# A nanobody against a bacterial VOC domain-containing protein

The surface this nanobody covers on its target, a bacterial VOC domain-containing protein, is built from several strands, a helix and nearby loops. It mixes aromatic side chains with polar and charged ones. All structures and outcomes here are computational predictions, untested in the lab.

The target sequence: MSKKFHLAISVIDIEQSVEEYNERLGQPADVVAPGEYALWRTKELNFSIRKTAPGEGGRLRHLGWEDSEAKFFTCDKDCNGILWEEFSASQQAAEIKSAWPETDYKPGKNKDRKSKKNKQDEPPQEPVS

The starting nanobody: EVQLVESGGGVVQPGGSLRLSCAASGFTFSLSGMYWYRQAAGIERELIATINFDGDTKYVDSVKGRFTISRDNSENTMYLQMNSLRAEDTGLYYCARYEYDGGDIIYWGQGTLVTVSS

Structure prediction before any mutation:
Amino acid sequence: MSKKFHLAISVIDIEQSVEEYNERLGQPADVVAPGEYALWRTKELNFSIRKTAPGEGGRLRHLGWEDSEAKFFTCDKDCNGILWEEFSASQQAAEIKSAWPETDYKPGKNKDRKSKKNKQDEPPQEPVS
Amino acid sequence: EVQLVESGGGVVQPGGSLRLSCAASGFTFSLSGMYWYRQAAGIERELIATINFDGDTKYVDSVKGRFTISRDNSENTMYLQMNSLRAEDTGLYYCARYEYDGGDIIYWGQGTLVTVSS
């Protein structure tokens, strides 16, 4: 599968939603920014939730594609005004780290991220050394 | 508090050059894709150049070969080198950062005016 369908919605309570979507998707979230954001990456789905004001929950924020061949994070609107994003897993991870620097999310599914240069900014604790 | 501040705009003759700068703060610049947009009078703002966090670049056809986007991650600064300027390049130039999952949340600078005088 070369693409995952990206679905993003707004929710009122991140932690409560994480409990529910862990159950519905059958796996824990791949990253949680407490009170702000969570992401699940299944075989076919890239599903994210973001905190919003009371009364604004349960709404579609945007659709899109996680595509291993995407070179840029891009977006455009369709004829109904719905935003579509296109991105790679590494670009999404970079944006998550930019928005929530205290997260430690890496899309470490496999080695398809070979273009990532691990020379400088790797947190020093991981693979050992 | 994301901040983007453009500079380097001015008046230039056709065929001339300008270099725009965008100083950024309030986010991890080296992990973010950055964008240049322009807006001519009476027209919607248009994307003209993109640079991703890896340094790869993309341009619209009307500026390809004449404009070069670049970044200096040590200075948290993005640049747009504009060569062979034409009257139709006149407009307000903005740098922008797209916030992930935001869609409607693009951070803009104040804009810097480029006038290609006749």

Residues are numbered sequentially along each chain, not by an antibody scheme. Each design mutates the running best, initially the starting nanobody, and is compared with it.

## The CDR1 loop

The first design puts phenylalanine in place of Leu31 and lysine in place of Gly33. The starting nanobody cannot be placed reliably on the target, so neither old residue has known partners. The pair ranks lower and is dropped. Its placement is also uncertain, leaving no contacts to explain why.

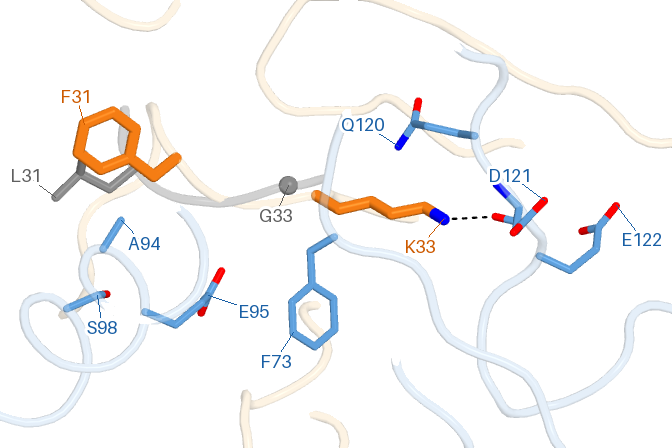
Phenylalanine in place of Leu31 and lysine in place of Gly33, with old side chains gray, new ones orange, and target residues including Phe73, Ala94 and Glu95 blue. These views use one predicted model apiece and draw its polar contacts as dashes; the description keeps to bonds found in a majority of the models.

Glutamine in place of Gly33 comes next, on the same uncertainly placed nanobody. It ranks far higher and becomes the running best. Gln33 lies against the target's Phe72 and Phe73 and hydrogen-bonds to the Phe73 backbone, while its own backbone bonds to target Glu95. Glutamine probably anchors the complex by offering both a surface for the rings and an amide for the backbone.

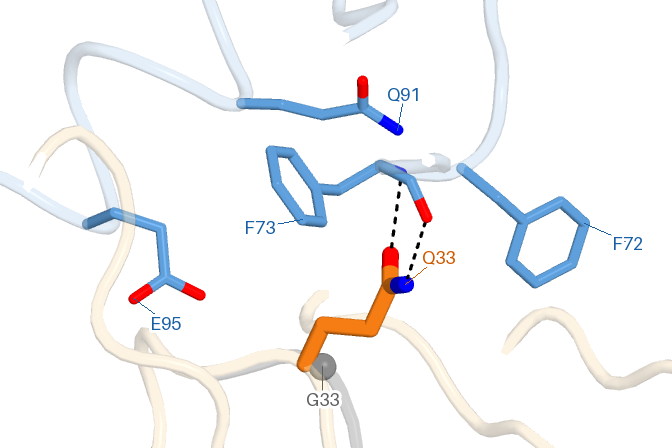
Glutamine in place of Gly33, with target Phe72, Phe73, Gln91 and Glu95.

## CDR3 and the target's helix

One design combines tyrosine in place of Arg97 with phenylalanine in place of Tyr100. Arg97 forms a salt bridge with target Glu95, and Tyr100 rests against target Phe73, Phe87, Gln92 and Glu95. The combination is predicted to strengthen binding, and both mutations carry forward. Tyr97 only grazes the helix, while Phe100 keeps the old partners, adds target Glu85 and bonds to Glu95 through its backbone. Binder Glu99 loses a salt bridge to target Arg50. Neither mutation can be credited separately.

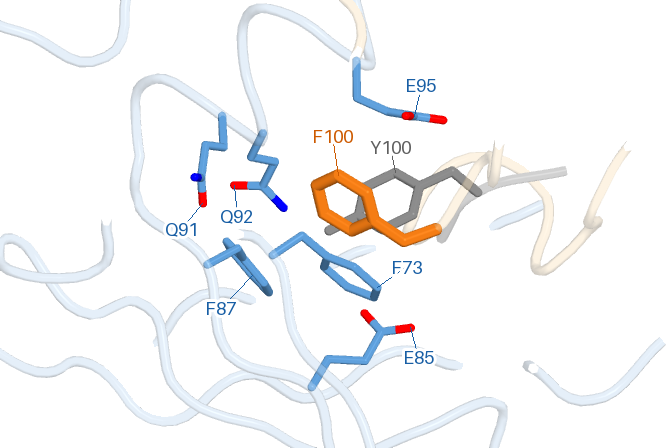
Phenylalanine in place of Tyr100, with target Phe73, Glu85, Phe87 and Glu95.

Leucine in place of Phe100 replaces the ring touching those residues with a branched chain. This underperforms in silico, so phenylalanine stays. The nanobody shifts, leucine meets only target Glu95 and Ile96, and CDR3 loses hydrogen bonds to target Arg50 and His62. The cost may lie in how the whole loop sits.

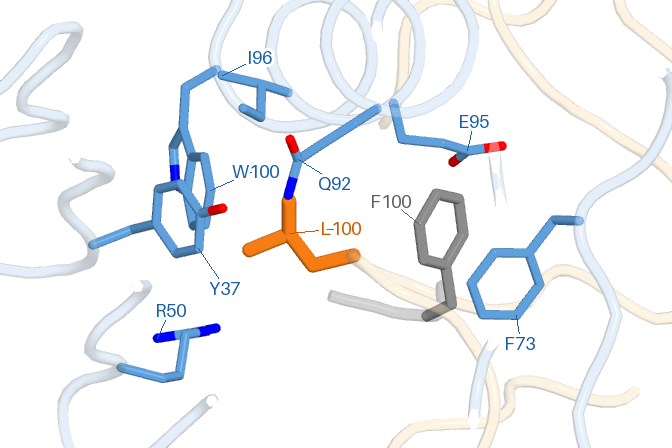
Leucine in place of Phe100, with target Arg50, Phe73, Glu95 and Ile96.

## Around the target's Phe72 and Phe73

In CDR2, threonine goes in place of Asn52, which touches target Phe72 and hydrogen-bonds to the backbone of target Lys71. The design ranks lower and is set aside. Threonine keeps the ring contact but loses the bond, probably because it is too short, and binder Phe53 leaves target Ser90.

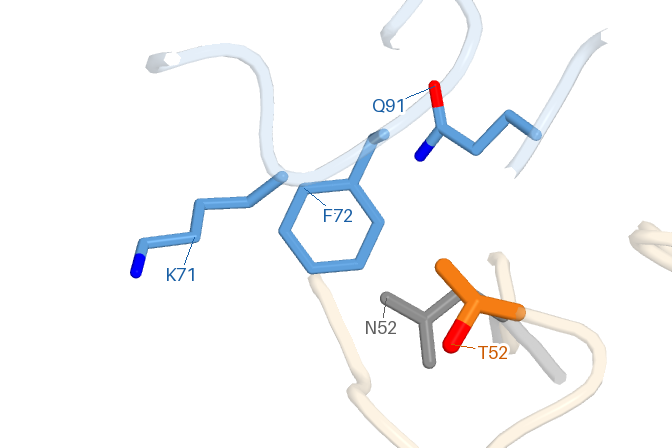
Threonine in place of Asn52, with target Lys71, Phe72 and Gln91.

Phenylalanine in place of Tyr98 removes the hydroxyl from a ring that leans on target Phe73. The ranking is about the same, and tyrosine stays. The contact survives, suggesting that the hydroxyl adds little here.

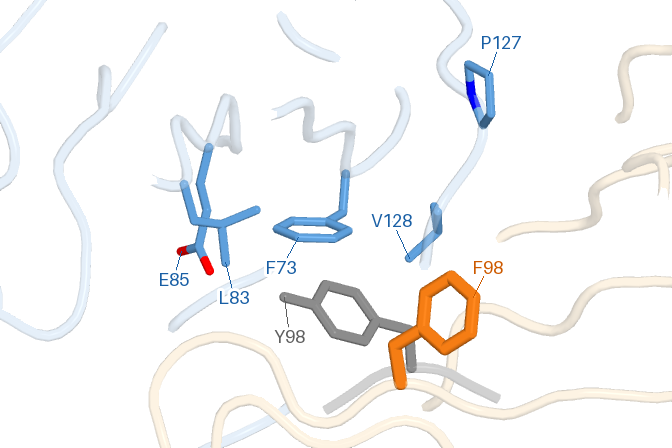
Phenylalanine in place of Tyr98, with target Phe73, Leu83 and Glu85.

## CDR3 between strands and helix

Valine in place of Gly102 adds a side chain where the only contact is a backbone hydrogen bond to target Arg50. Predicted to stabilize the complex, it joins the running best. Valine keeps that bond and reaches the target's Tyr37, Ile96 and Trp100, likely burying hydrophobic surface that glycine leaves open.

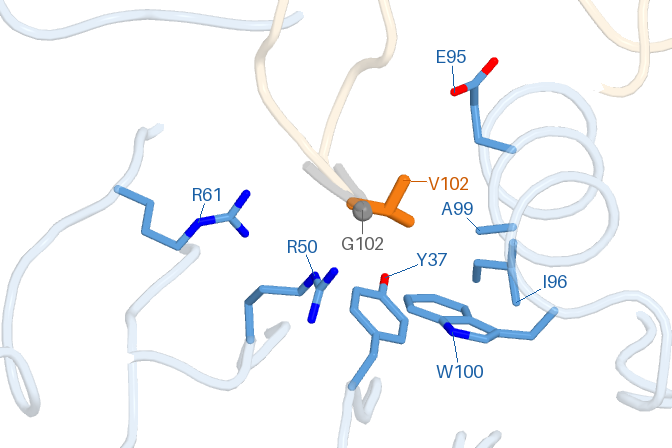
Valine in place of Gly102, with target Tyr37, Arg50, Ile96 and Trp100.

Next is proline in place of Phe100, which now touches target Phe73, Phe87, Gln91, Gln92 and Glu95. The mutation is predicted to weaken binding and is not kept. Proline retains only Phe73 and Glu95, the backbone bond to Glu95 disappears, and binder Asp104 loses its bond to target His62. Proline's rigidity and missing amide hydrogen are plausible causes.

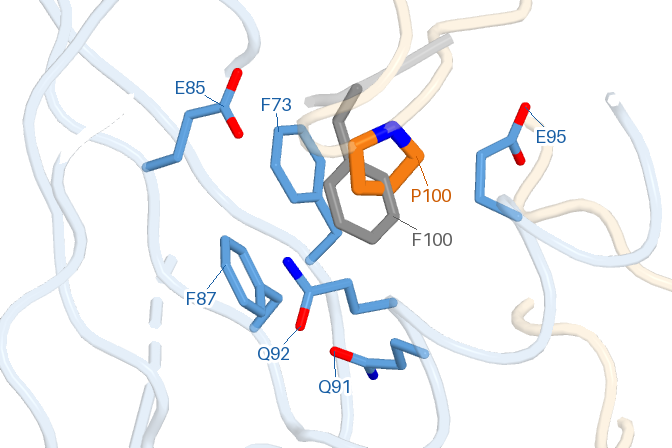
Proline in place of Phe100, with target Phe73, Phe87, Gln92 and Glu95.

Another design pairs leucine in place of Lys58 with glutamate in place of Asp101. Lys58, in CDR2, rests on target Phe72, while Asp101 hydrogen-bonds to target His6, Tyr37, Ser48, His62 and Gln92. The result is roughly a tie, and neither mutation is adopted. Leucine keeps Phe72 and adds target Pro124, and glutamate preserves those hydrogen bonds. The site seems to accept either acid, though the mutations could offset each other.

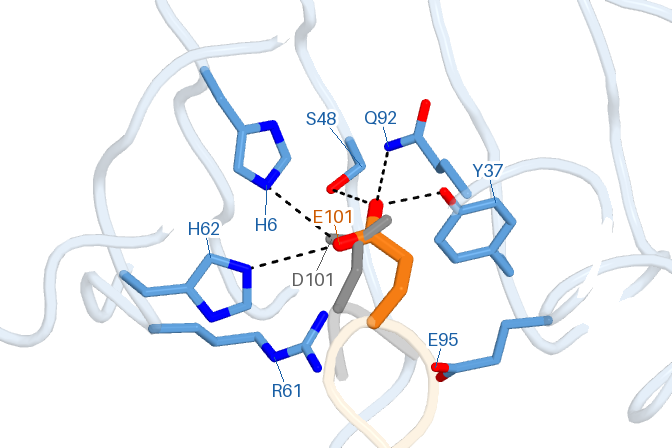
Glutamate in place of Asp101, with target His6, Tyr37, Ser48, His62 and Gln92.

Lysine in place of Asp101 reverses the charge within that same network. This design ranks far lower, and aspartate stays. Lysine lies against target Tyr37, Gln92 and Glu95 but makes none of the hydrogen bonds. A long, positive side chain probably cannot serve a site suited to a carboxylate's acceptor oxygens.

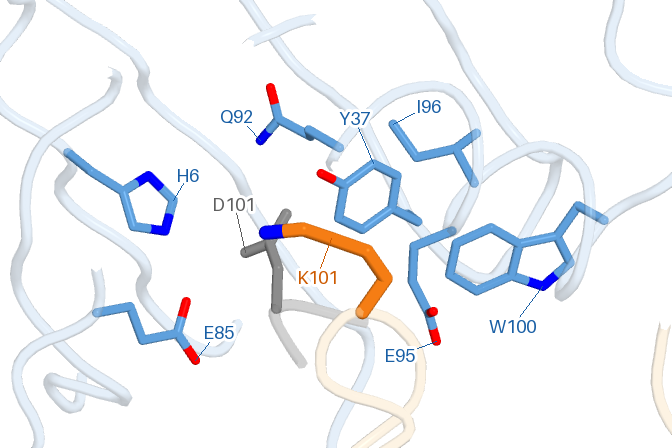
Lysine in place of Asp101, with target His6, Tyr37, Gln92 and Glu95.

Glutamate in place of Tyr97 alters a residue that only brushes target Glu95 and Ser98. Predicted binding is essentially unchanged, so tyrosine remains. Glutamate finds no lasting partner, which suggests that this position contributes little directly.

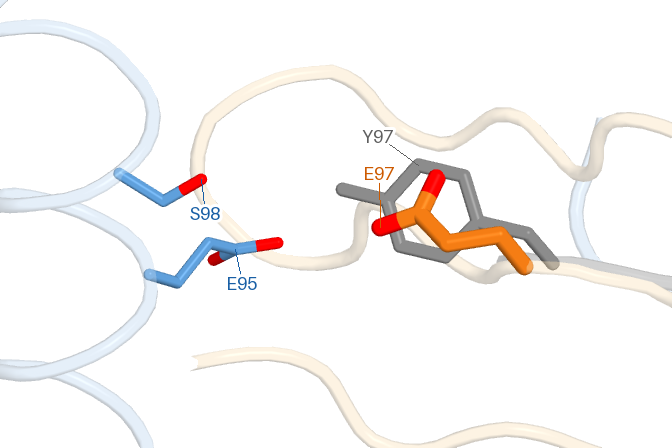
Glutamate in place of Tyr97, with target Glu95 and Ser98.

Glycine in place of Phe100 removes the side chain lying against the target's Phe73, Phe87 and helix. It outperforms the running best in silico and takes over. Gly100 keeps the backbone bond to target Glu95, and the nanobody shifts. Binder Asp101 gains a salt bridge with target Arg61, and both its backbone and that of binder Val102 now bond to Glu95. Glycine's flexibility may allow a fit worth more than the ring's contacts.

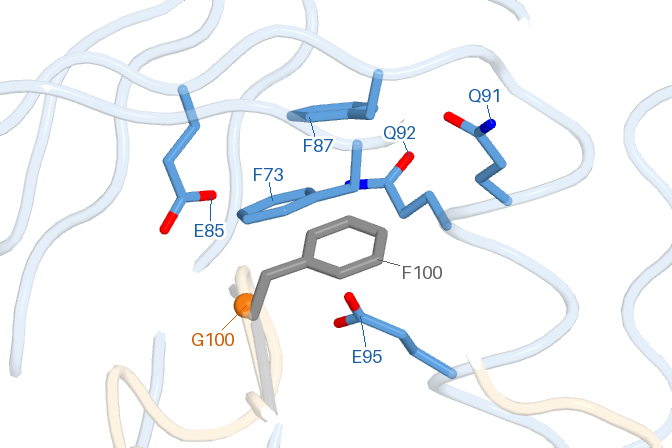
Glycine in place of Phe100, with target Phe73, Phe87, Gln92 and Glu95.

## The edge of CDR2

Methionine in place of Lys58 puts an uncharged chain where lysine meets target Phe72. The design ranks lower, so lysine stays. Methionine touches the same ring, and the contacts do not explain the drop.

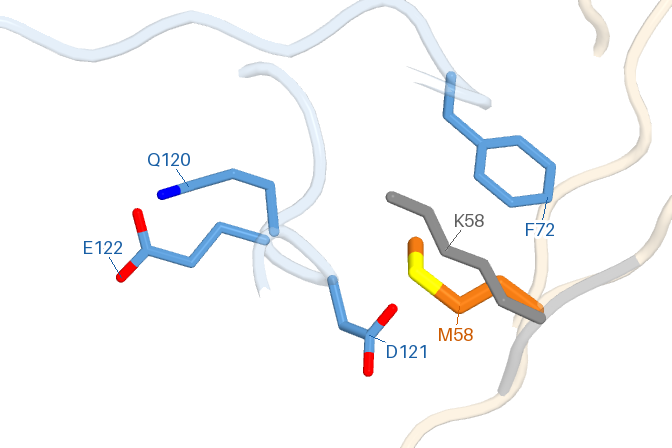
Methionine in place of Lys58, with the old binder overlaid on the new pose and target Phe72, Gln120, Asp121 and Glu122 drawn.

## CDR3 near the target's arginines

Asparagine goes in place of Asp104, which forms a salt bridge with target Arg61, hydrogen-bonds to target His62 and sits near the like-charged target Glu85. The mutation is predicted to destabilize the complex and is dropped. Asparagine hydrogen-bonds to each of these residues, but that apparently does not repay the lost salt bridge.

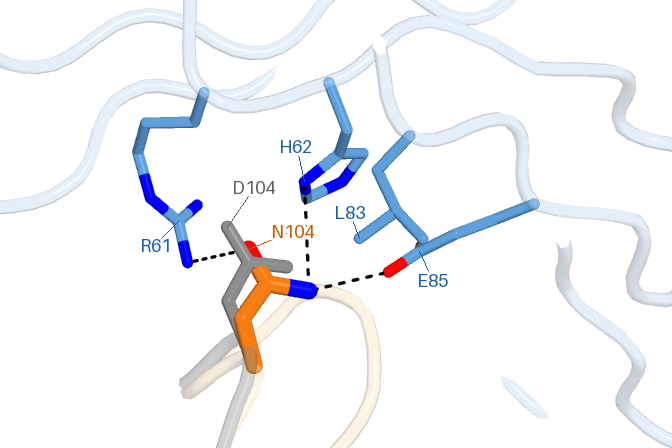
Asparagine in place of Asp104, with target Arg61, His62 and Glu85.

Threonine in place of Val102 brings a hydroxyl to a position touching target Glu95, Ile96, Ala99 and Trp100. The two designs rank about level, and valine stays. Threonine keeps those contacts and adds a hydrogen bond to Glu95, so the shared branched shape is probably what counts.

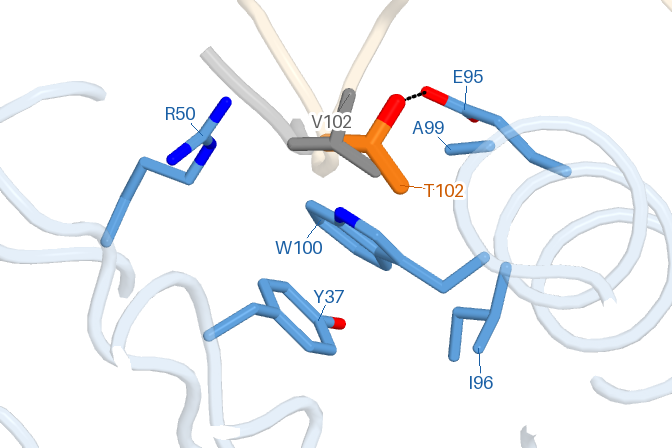
Threonine in place of Val102, with target Glu95, Ile96, Ala99 and Trp100.

## The whole interface

The best design overall carries Gln33, Tyr97, Gly100 and Val102. It ranks far higher than the start, and its interface is predicted with confidence.

Its sequence: EVQLVESGGGVVQPGGSLRLSCAASGFTFSLSQMYWYRQAAGIERELIATINFDGDTKYVDSVKGRFTISRDNSENTMYLQMNSLRAEDTGLYYCAYYEGDVGDIIYWGQGTLVTVSS

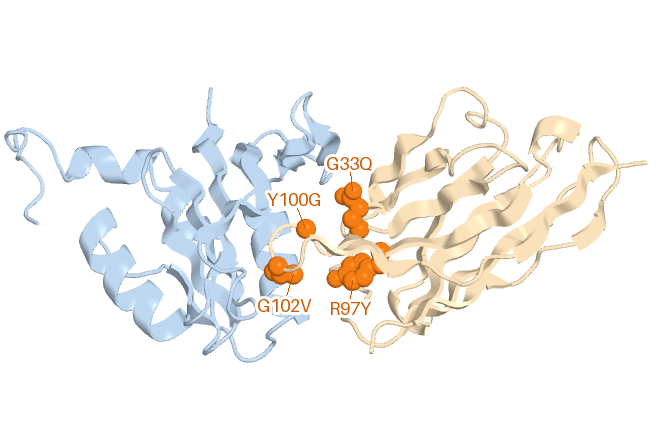
The final complex, with the target pale blue, the binder pale orange and side chains that differ from the start as orange spheres.

Against this target, the predictions favor glutamine at binder position 33 and asparagine at 52, amides that reach the target's backbone around Phe72 and Phe73. Either tyrosine or phenylalanine serves at binder position 98, and lysine is preferred to methionine at 58.

Further along CDR3, they favor an acid at 101 for the polar site around target His6, Tyr37 and His62, and aspartate at 104 for target Arg61. Binder position 102 suits a small branched side chain facing target Ile96 and Trp100. Glycine does best at binder position 100, where the loop's backbone meets target Glu95, while 97 accepts tyrosine or glutamate. The predictions argue against leucine or proline at 100, threonine at 52, asparagine at 104 and, most strongly, lysine at 101.